# Recognition of a β-sheet surface on ApaG by a minibinder

The binder covered a stretch of β-strands and adjoining loops on the bacterial protein ApaG, a surface offering nonpolar side chains, charged groups and exposed backbone.

Target sequence: MPSYELTVQVRARYLSEQSEPEQGNYAFAYTITIRNTGDVPSQLISRHWVITDADDQVQEVSGLGVVGHQPLLPPGESFEYTSWATIKTPVGTMRGEYFCVAEDGHRFEAPIPEFALVMPRMLH

Starting minibinder, 91 residues: MKIEKVILRGLSLKQAKKLVEEIKKRFGAEKKSFQLDLYYILKNKDFELDVEIYPENDDFDGNDFLLVVVIFSDNPEEIREKVLKAYEEVR

Co-folded model of the target and the binder:
């Protein structure tokens, strides 16, 4: 039986130079590594993100590809990219999914597990 | 309706944002921006452009950004050529 799976790892960091805390704008970079842990070459087609701030305000982002790419990943191969997002509070979360198509035509989703966006404590 | 992608490289963040404004101006498009001016929708009655600004590397202190433009149009080639012309003039 074929296995269809892209596994997602994420690390995030606060972007102090891109943020405007006095105006309620907190920017974060996130670096994503996507690996084909299934048995079939599979292509990432589109993404869907749910971004939630500490006041439970939700932003949703959908779009084709990631950073201008729709990578086709053979089993065991990976693709890494960095992107950015903003929220209105110093703490929030992101989660989502990639919509994928295997070379045999099978459609599947690769979940993006929820991760935190956290502004670090300031030095005084 | 057709979909075409254009990737425009080698821009500073300031140049990338200027290019978005030039595209808006040259096409007479309405602009919506999102995510602290990282993403834009530019549209008029004939087309929509989804425009996204990304760093080319993990160093957001660098001057190398790219613009990903996805064109939704019945005639995307004409739109692509005008976008490329604006890009060359901003650089």
């Amino acid at each position: 039986m074929p296995s269809y799976e892209l596994t997602v790892q994420v690390r995030a960091r606060y972007l102090s130079e891109q943020s405007e805390p006095e105006q309620g704008n907190y920017a974060f970079a996130y670096t994503i590594t996507i690996r084909n842990t299934g048995d079939v070459p599979s292509q990432l087609i589109s993404r869907h993100w749910v971004i939630t701030d500490a006041d439970d305000q939700v932003q949703e982002v959908s779009g084709l590809g990631v950073v201008g790419h729709q990578p086709l990943l053979p089993p065991g191969e990976s693709f890494e990219y960095t992107s950015w997002a903003t929220i209105k509070t110093p703490v929030g979360t992101m989660r989502g999914e990639y919509f994928c198509v295997a070379e045999d035509g099978h459609r599947f989703e690769a979940p993006i597990p929820e991760f935190a966006l956290v502004m670090p404590r300031m030095l005084h | 309706m057709k979909i075409e992608k254009v990737i425009l490289r080698g821009l500073s963040l300031k140049q990338a944002k200027k290019l978005v404004e030039e595209i808006k101006k040259r096409f007479g498009a309405e602009k919506k921006s999102f995510q602290l001016d990282l993403y834009y929708i530019l549209k008029n009655k004939d087309f929509e452009l989804d425009v996204e600004i990304y760093p080319e590397n993990d160093d957001f202190d660098g001057n190398d950004f790219l613009l990903v433009v996805v064109i939704f149009s019945d005639n995307p080639e004409e739109i692509r050529e005008k976008v490329l012309k604006a890009y060359e003039e901003v650089r």

At the outset, binder L13, L38, F60 and F65 gathered around target W84. Binder E52 formed a salt bridge with target R47, and binder K5 hydrogen-bonded to the backbone of target G68. All structures and outcomes here came from computational predictions assessed at the interface, not from measurement.

## 1. Q35Y and D58N

With Q35Y and D58N, the binder scored below the starting design. Both loop residues had made hydrogen bonds, Q35 to target Q59 and T86, and D58 to target R13 and T82. The variant could not be placed reliably, so the fate of those bonds was unknown.

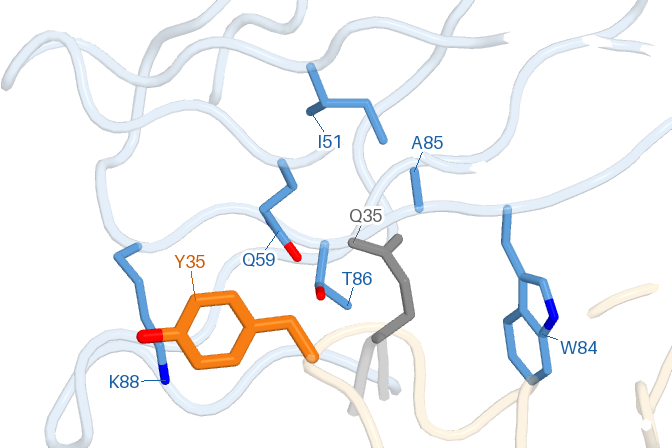
Q35Y laid onto the earlier pose near target Q59, A85 and T86, with the old side chain gray, the new one orange and target residues blue. Here and below, any dashes link polar atoms that lie close in one sampled model; the text counts only contacts that most of the models share.

## 2. Q35Y and P55L

Pairing Q35Y with P55L also weakened predicted binding. P55, in binder strand 4, had only grazed target T82, and the new pose was uncertain. Suspicion fell on the recurring tyrosine, although it was never tested alone.

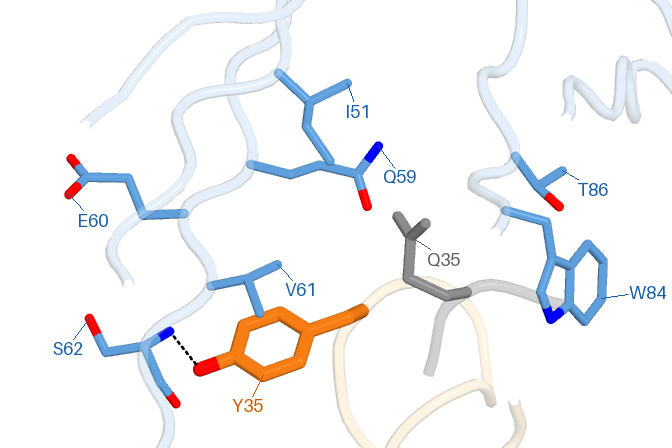
Q35Y near target I51, Q59 and T86.

## 3. L13F and Y54Q

Predicted affinity fell with L13F and Y54Q. Binder L13, in helix 1, had rested against target W84, and Y54, in strand 4, against target V67 and S83. Crowding or lost aromatic packing may have contributed, but no dependable pose emerged.

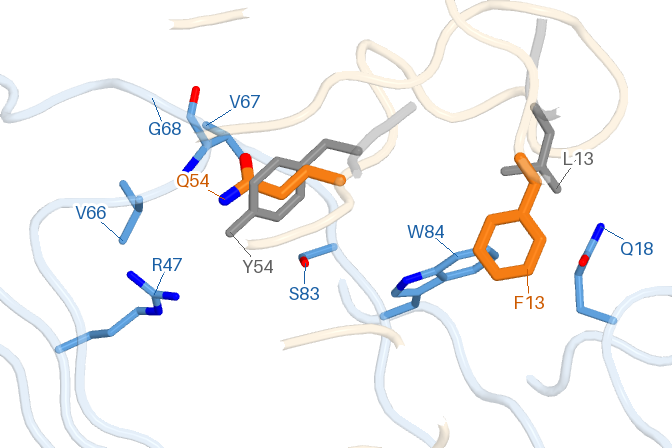
Y54Q and L13F with target V67, S83 and W84.

## 4. D58S and F60T

The variant carrying D58S and F60T was predicted to bind worse, leaving the start as the running best. The loop residue F60 had lain among target L15, A29, T82 and W84. Threonine is probably too small to span that patch, though the variant's placement was unresolved.

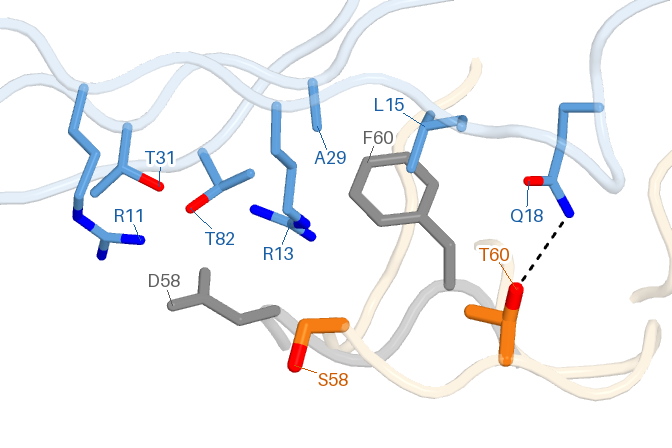
F60T and D58S with target R13, L15, A29 and T82.

## 5. L36V and D37K

L36V and D37K raised predicted affinity, and this variant became the running best. Binder L36 had touched target N25 and T86, whereas V36 sat against target I51 and Q59 and paired its backbone with target T86. Binder D37 had lacked a steady partner, but K37 lay against target V61 and hydrogen-bonded to target Y30, S83 and the W84 backbone. The loop seemed to have found a closer fit along the target's strands, for which neither mutation alone could be credited.

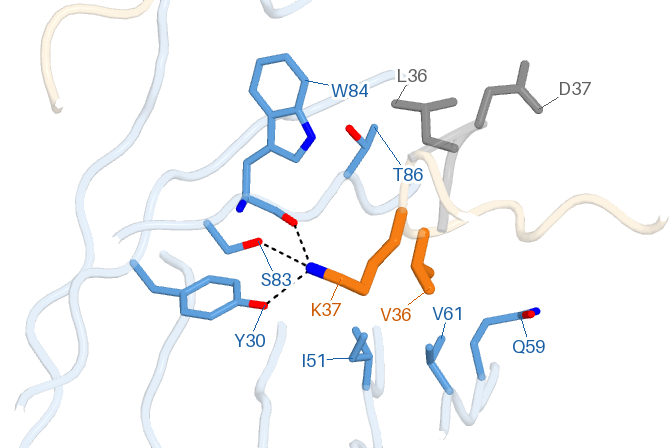
L36V and D37K near target Y30, I51, S83 and T86, with the old binder laid onto the new pose.

## 6. I3L and D59E

The I3L and D59E variant scored below the running best. In binder strand 1, leucine kept little of isoleucine's contact with target L64, while loop position 59 stayed at the fringe of target R13. Binder D58 also lost its hydrogen bond to target T82, and these losses may have added up.

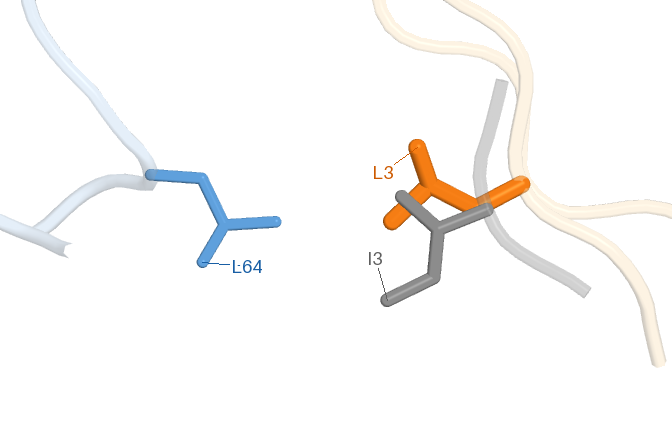
I3L beside target L64.

## 7. Y39L and D58E

Predicted binding was weaker with Y39L and D58E. In binder strand 3, leucine gave up tyrosine's hydrogen bond to the target S62 backbone and most of its contact with target V61. Binder E58 traded a hydrogen bond with target T82 for one with T31 and formed a salt bridge with target R11, but approached the like-charged target E80. The new polar contacts apparently did not cover the losses.

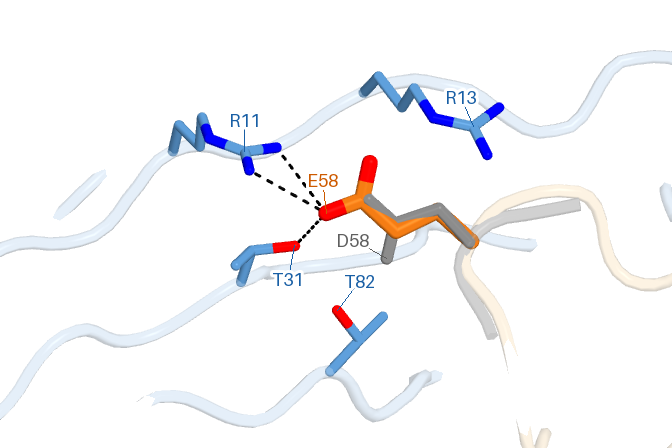
D58E with target R11, R13, T31 and T82.

## 8. F27L and F65M

F27L and F65M lowered predicted affinity. Position 27, in binder helix 1, had no lasting target contact, and M65, in strand 5, met target W84 as phenylalanine had. The contacts did not explain the result.

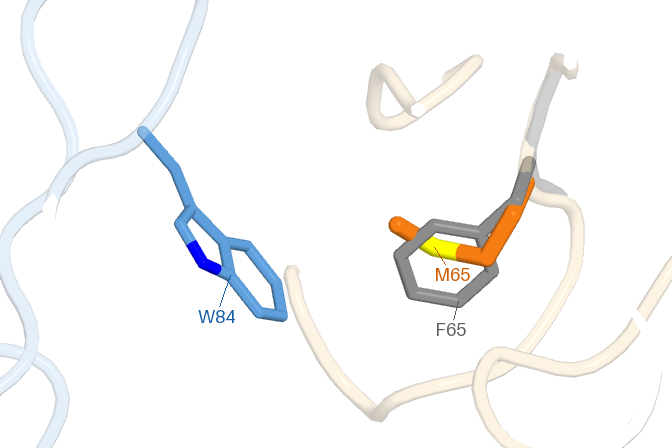
F65M beside target W84.

## 9. K37I and F60M

With K37I and F60M, predicted affinity fell sharply. No reliable pose was found, but isoleucine cannot reproduce lysine's hydrogen bonds to target Y30 and S83, and methionine lacks the flat ring that F60 had set against target W84. Either loss could have mattered.

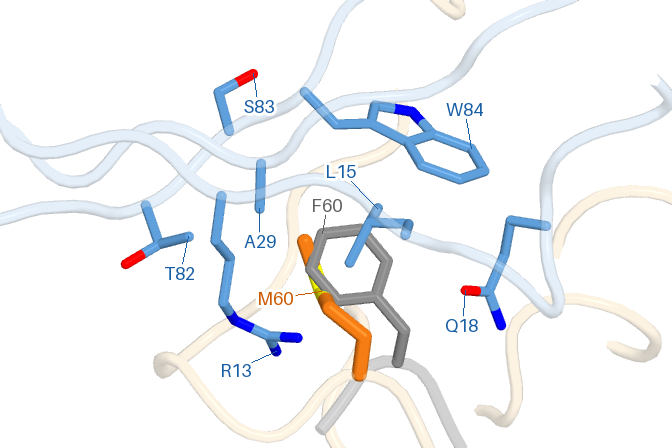
F60M with target L15, A29, T82 and W84.

## 10. F34W and F60W

Together, F34W and F60W scored far below the running best. F34, in binder strand 2, had leaned on target V61, and F60 had occupied the patch around target A29. The larger rings may not have fitted, although the pose was too uncertain to tell.

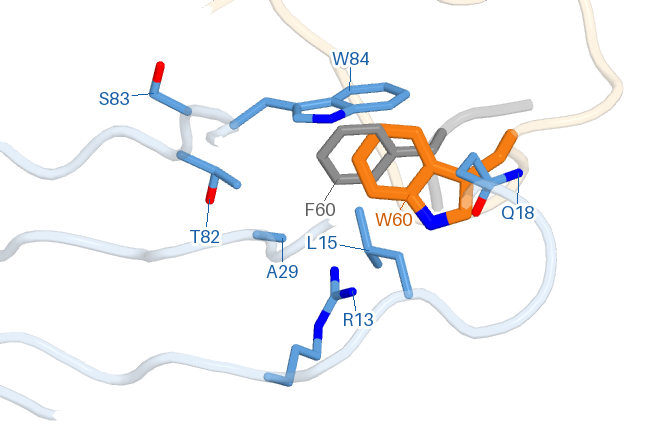
F60W with target L15, Q18, A29 and W84.

## 11. Y54L and F65D

The Y54L and F65D variant was predicted to bind much worse. Binder Y54 had packed against target V67 and S83 and hydrogen-bonded to the V67 backbone, while binder F65 had touched target W84. Losing the tyrosine and placing a charge near tryptophan were plausible costs, with no trustworthy pose to confirm them.

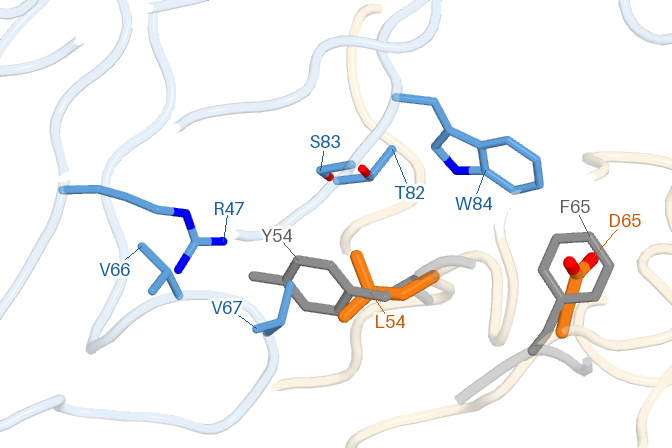
Y54L and F65D with target V67, S83 and W84.

## 12. L38F and Y39N

L38F and Y39N made predicted binding far weaker. Binder L38 had contacted target W84, and binder Y39 had reached target V61 and S62. The new arrangement remained unclear, but phenylalanine may have crowded the loop, or asparagine may have been too short.

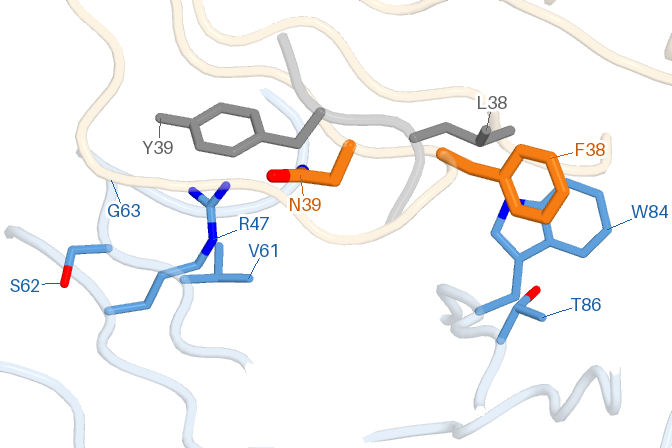
Y39N and L38F with target V61, S62 and W84.

## 13. F65Y and V70F

F65Y and V70F scored above the running best and were carried forward. Both lay in binder strand 5. Y65 kept the contact with target W84, while F70 packed against target L64, which valine had hardly reached. That added nonpolar contact may have helped, even as binder D61 came near the like-charged target E17.

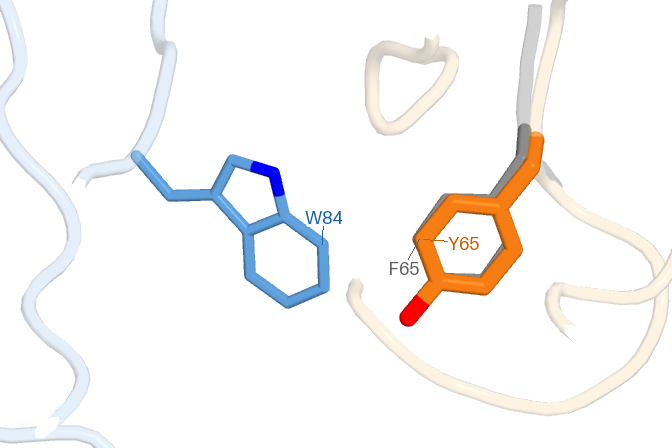
F65Y beside target W84.

## 14. K37D and L38G

Predicted affinity rose greatly with K37D and L38G, giving a new running best. Like lysine, D37 hydrogen-bonded to target Y30 and S83, but it also formed a salt bridge with target R47 and paired its backbone with target W84. G38 surrendered most of leucine's packing on that tryptophan, and binder Q35 gained backbone hydrogen bonds to target Q59 and T86.

The same aspartate had made no steady contact in the starting design, so its value probably depended on its neighbours. V36 and the flexible G38 may have let the loop bring its negative charge to the target's arginine.

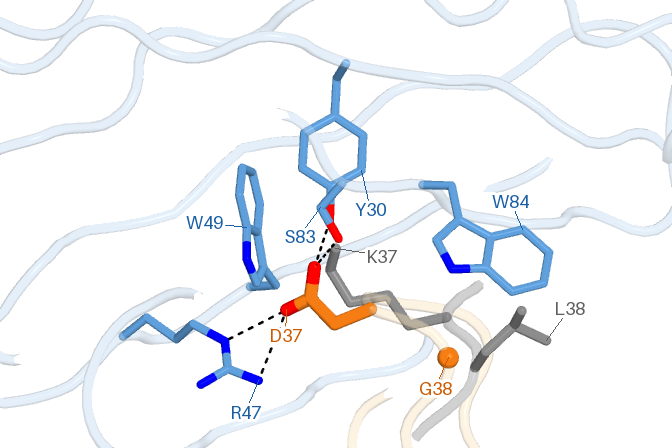
K37D and L38G near target Y30, R47, S83 and W84, with the old binder laid onto the new pose.

## 15. I53V and F72N

I53V and F72N left predicted affinity about the same and were not kept. Position 53, in binder strand 4, bonded to target W84 through its backbone, which valine preserved. F72, in strand 5, had merely brushed target L64. Neither that contact nor the hydrogen bond from binder Y39 to target S62 survived, with no evident net cost.

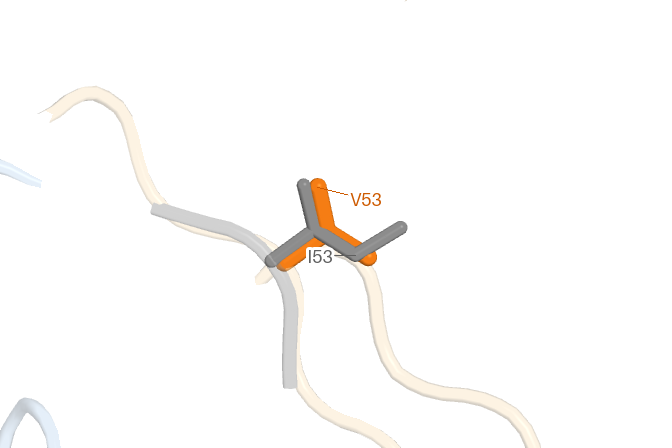
I53V, with no target residue close enough to be drawn.

## 16. K5S and I53W

With K5S and I53W, the binder was predicted to bind far worse. In strand 1, serine lost lysine's packing and hydrogen bond at target G68. Binder W53 kept its backbone bond and added packing on target W84, but binder L13 lost touch with that tryptophan and binder Y54 with target S83. The bulky ring may have displaced its neighbours.

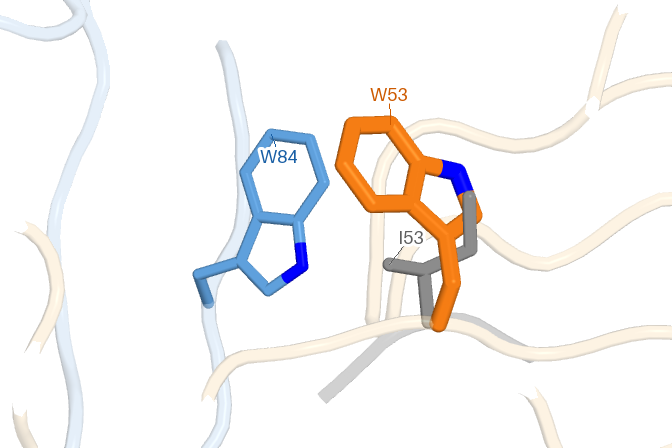
I53W beside target W84.

## 17. G62L and Y65F

Predicted binding was stronger with G62L and Y65F, and both entered the running best. In the loop, L62 packed against target Q18, where glycine had offered no steady contact. Binder Y65 had only skimmed that glutamine, and F65 had no regular partner.

The leucine's packing was a plausible benefit, but other contacts shifted too. Binder Y54 gained a hydrogen bond to target R47, binder D58 moved its salt bridge from target R13 to R11, and binder D61 lost its hydrogen bond to target Q18.

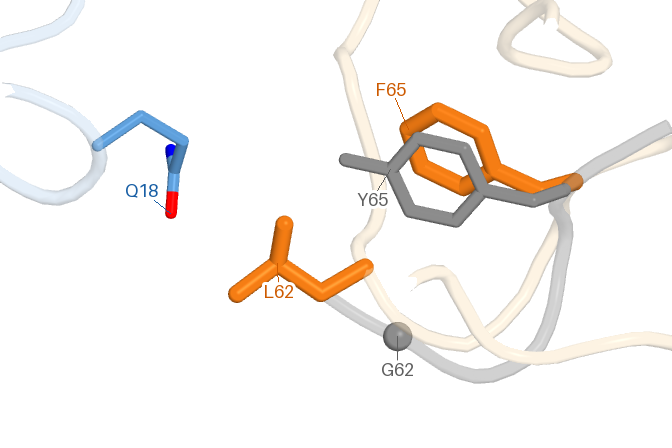
G62L and Y65F with target Q18.

## 18. K5N and F70V

The K5N and F70V variant scored about level with the running best, which was retained. Binder N5 preserved the hydrogen bond to the target G68 backbone. Binder V70 largely released target L64, while binder V68 gained contact with target V67. The ring at position 70 thus appeared dispensable in this setting.

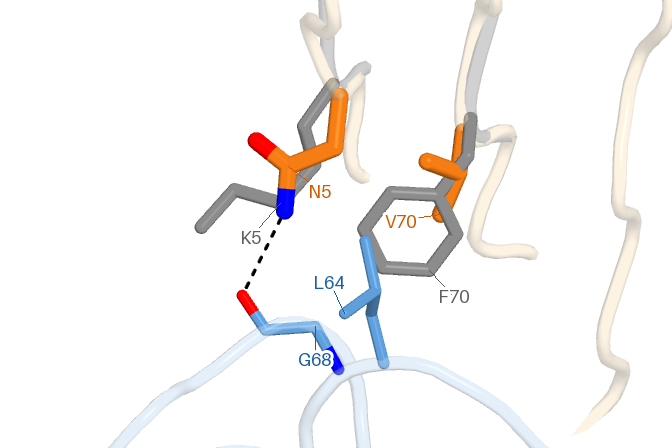
K5N and F70V with target L64 and G68.

## What ApaG wants from a binder

Variant 17 was the overall best and scored far above the start, from which it differed by L36V, L38G, G62L and V70F.

Final sequence: MKIEKVILRGLSLKQAKKLVEEIKKRFGAEKKSFQVDGYYILKNKDFELDVEIYPENDDFDLNDFLLVVFIFSDNPEEIREKVLKAYEEVR

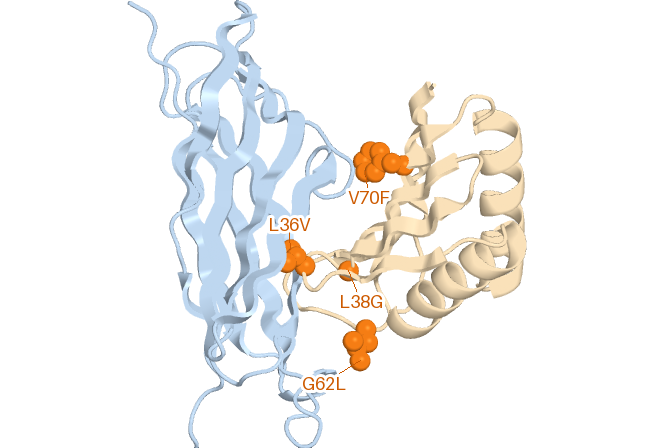
The final complex, with the target pale blue, the binder pale orange and side chains that differ from the start as orange spheres.

The predictions favored a binder loop at positions 35 to 38 that paired its backbone with target W84 and T86. Its best form had glutamine at 35, valine at 36 against target W49, I51, V61 and M94, aspartate at 37 facing target R47, Y30 and S83, and glycine at 38.

Around that loop, they favored binder F60 on the patch formed by target L15, A29 and W84, binder L62 against target Q18, and binder D58 near target R11 and R13. Tyrosines at binder positions 39 and 54 combined packing with hydrogen bonding, and position 5 suited a donor able to reach the target G68 backbone.

The predictions disfavored variants that replaced binder Q35, Y39, Y54, D58 or F60, added bulk at 38 or 53, or put a negative charge at 65. Because mutations came in pairs, each single-position preference remained an inference.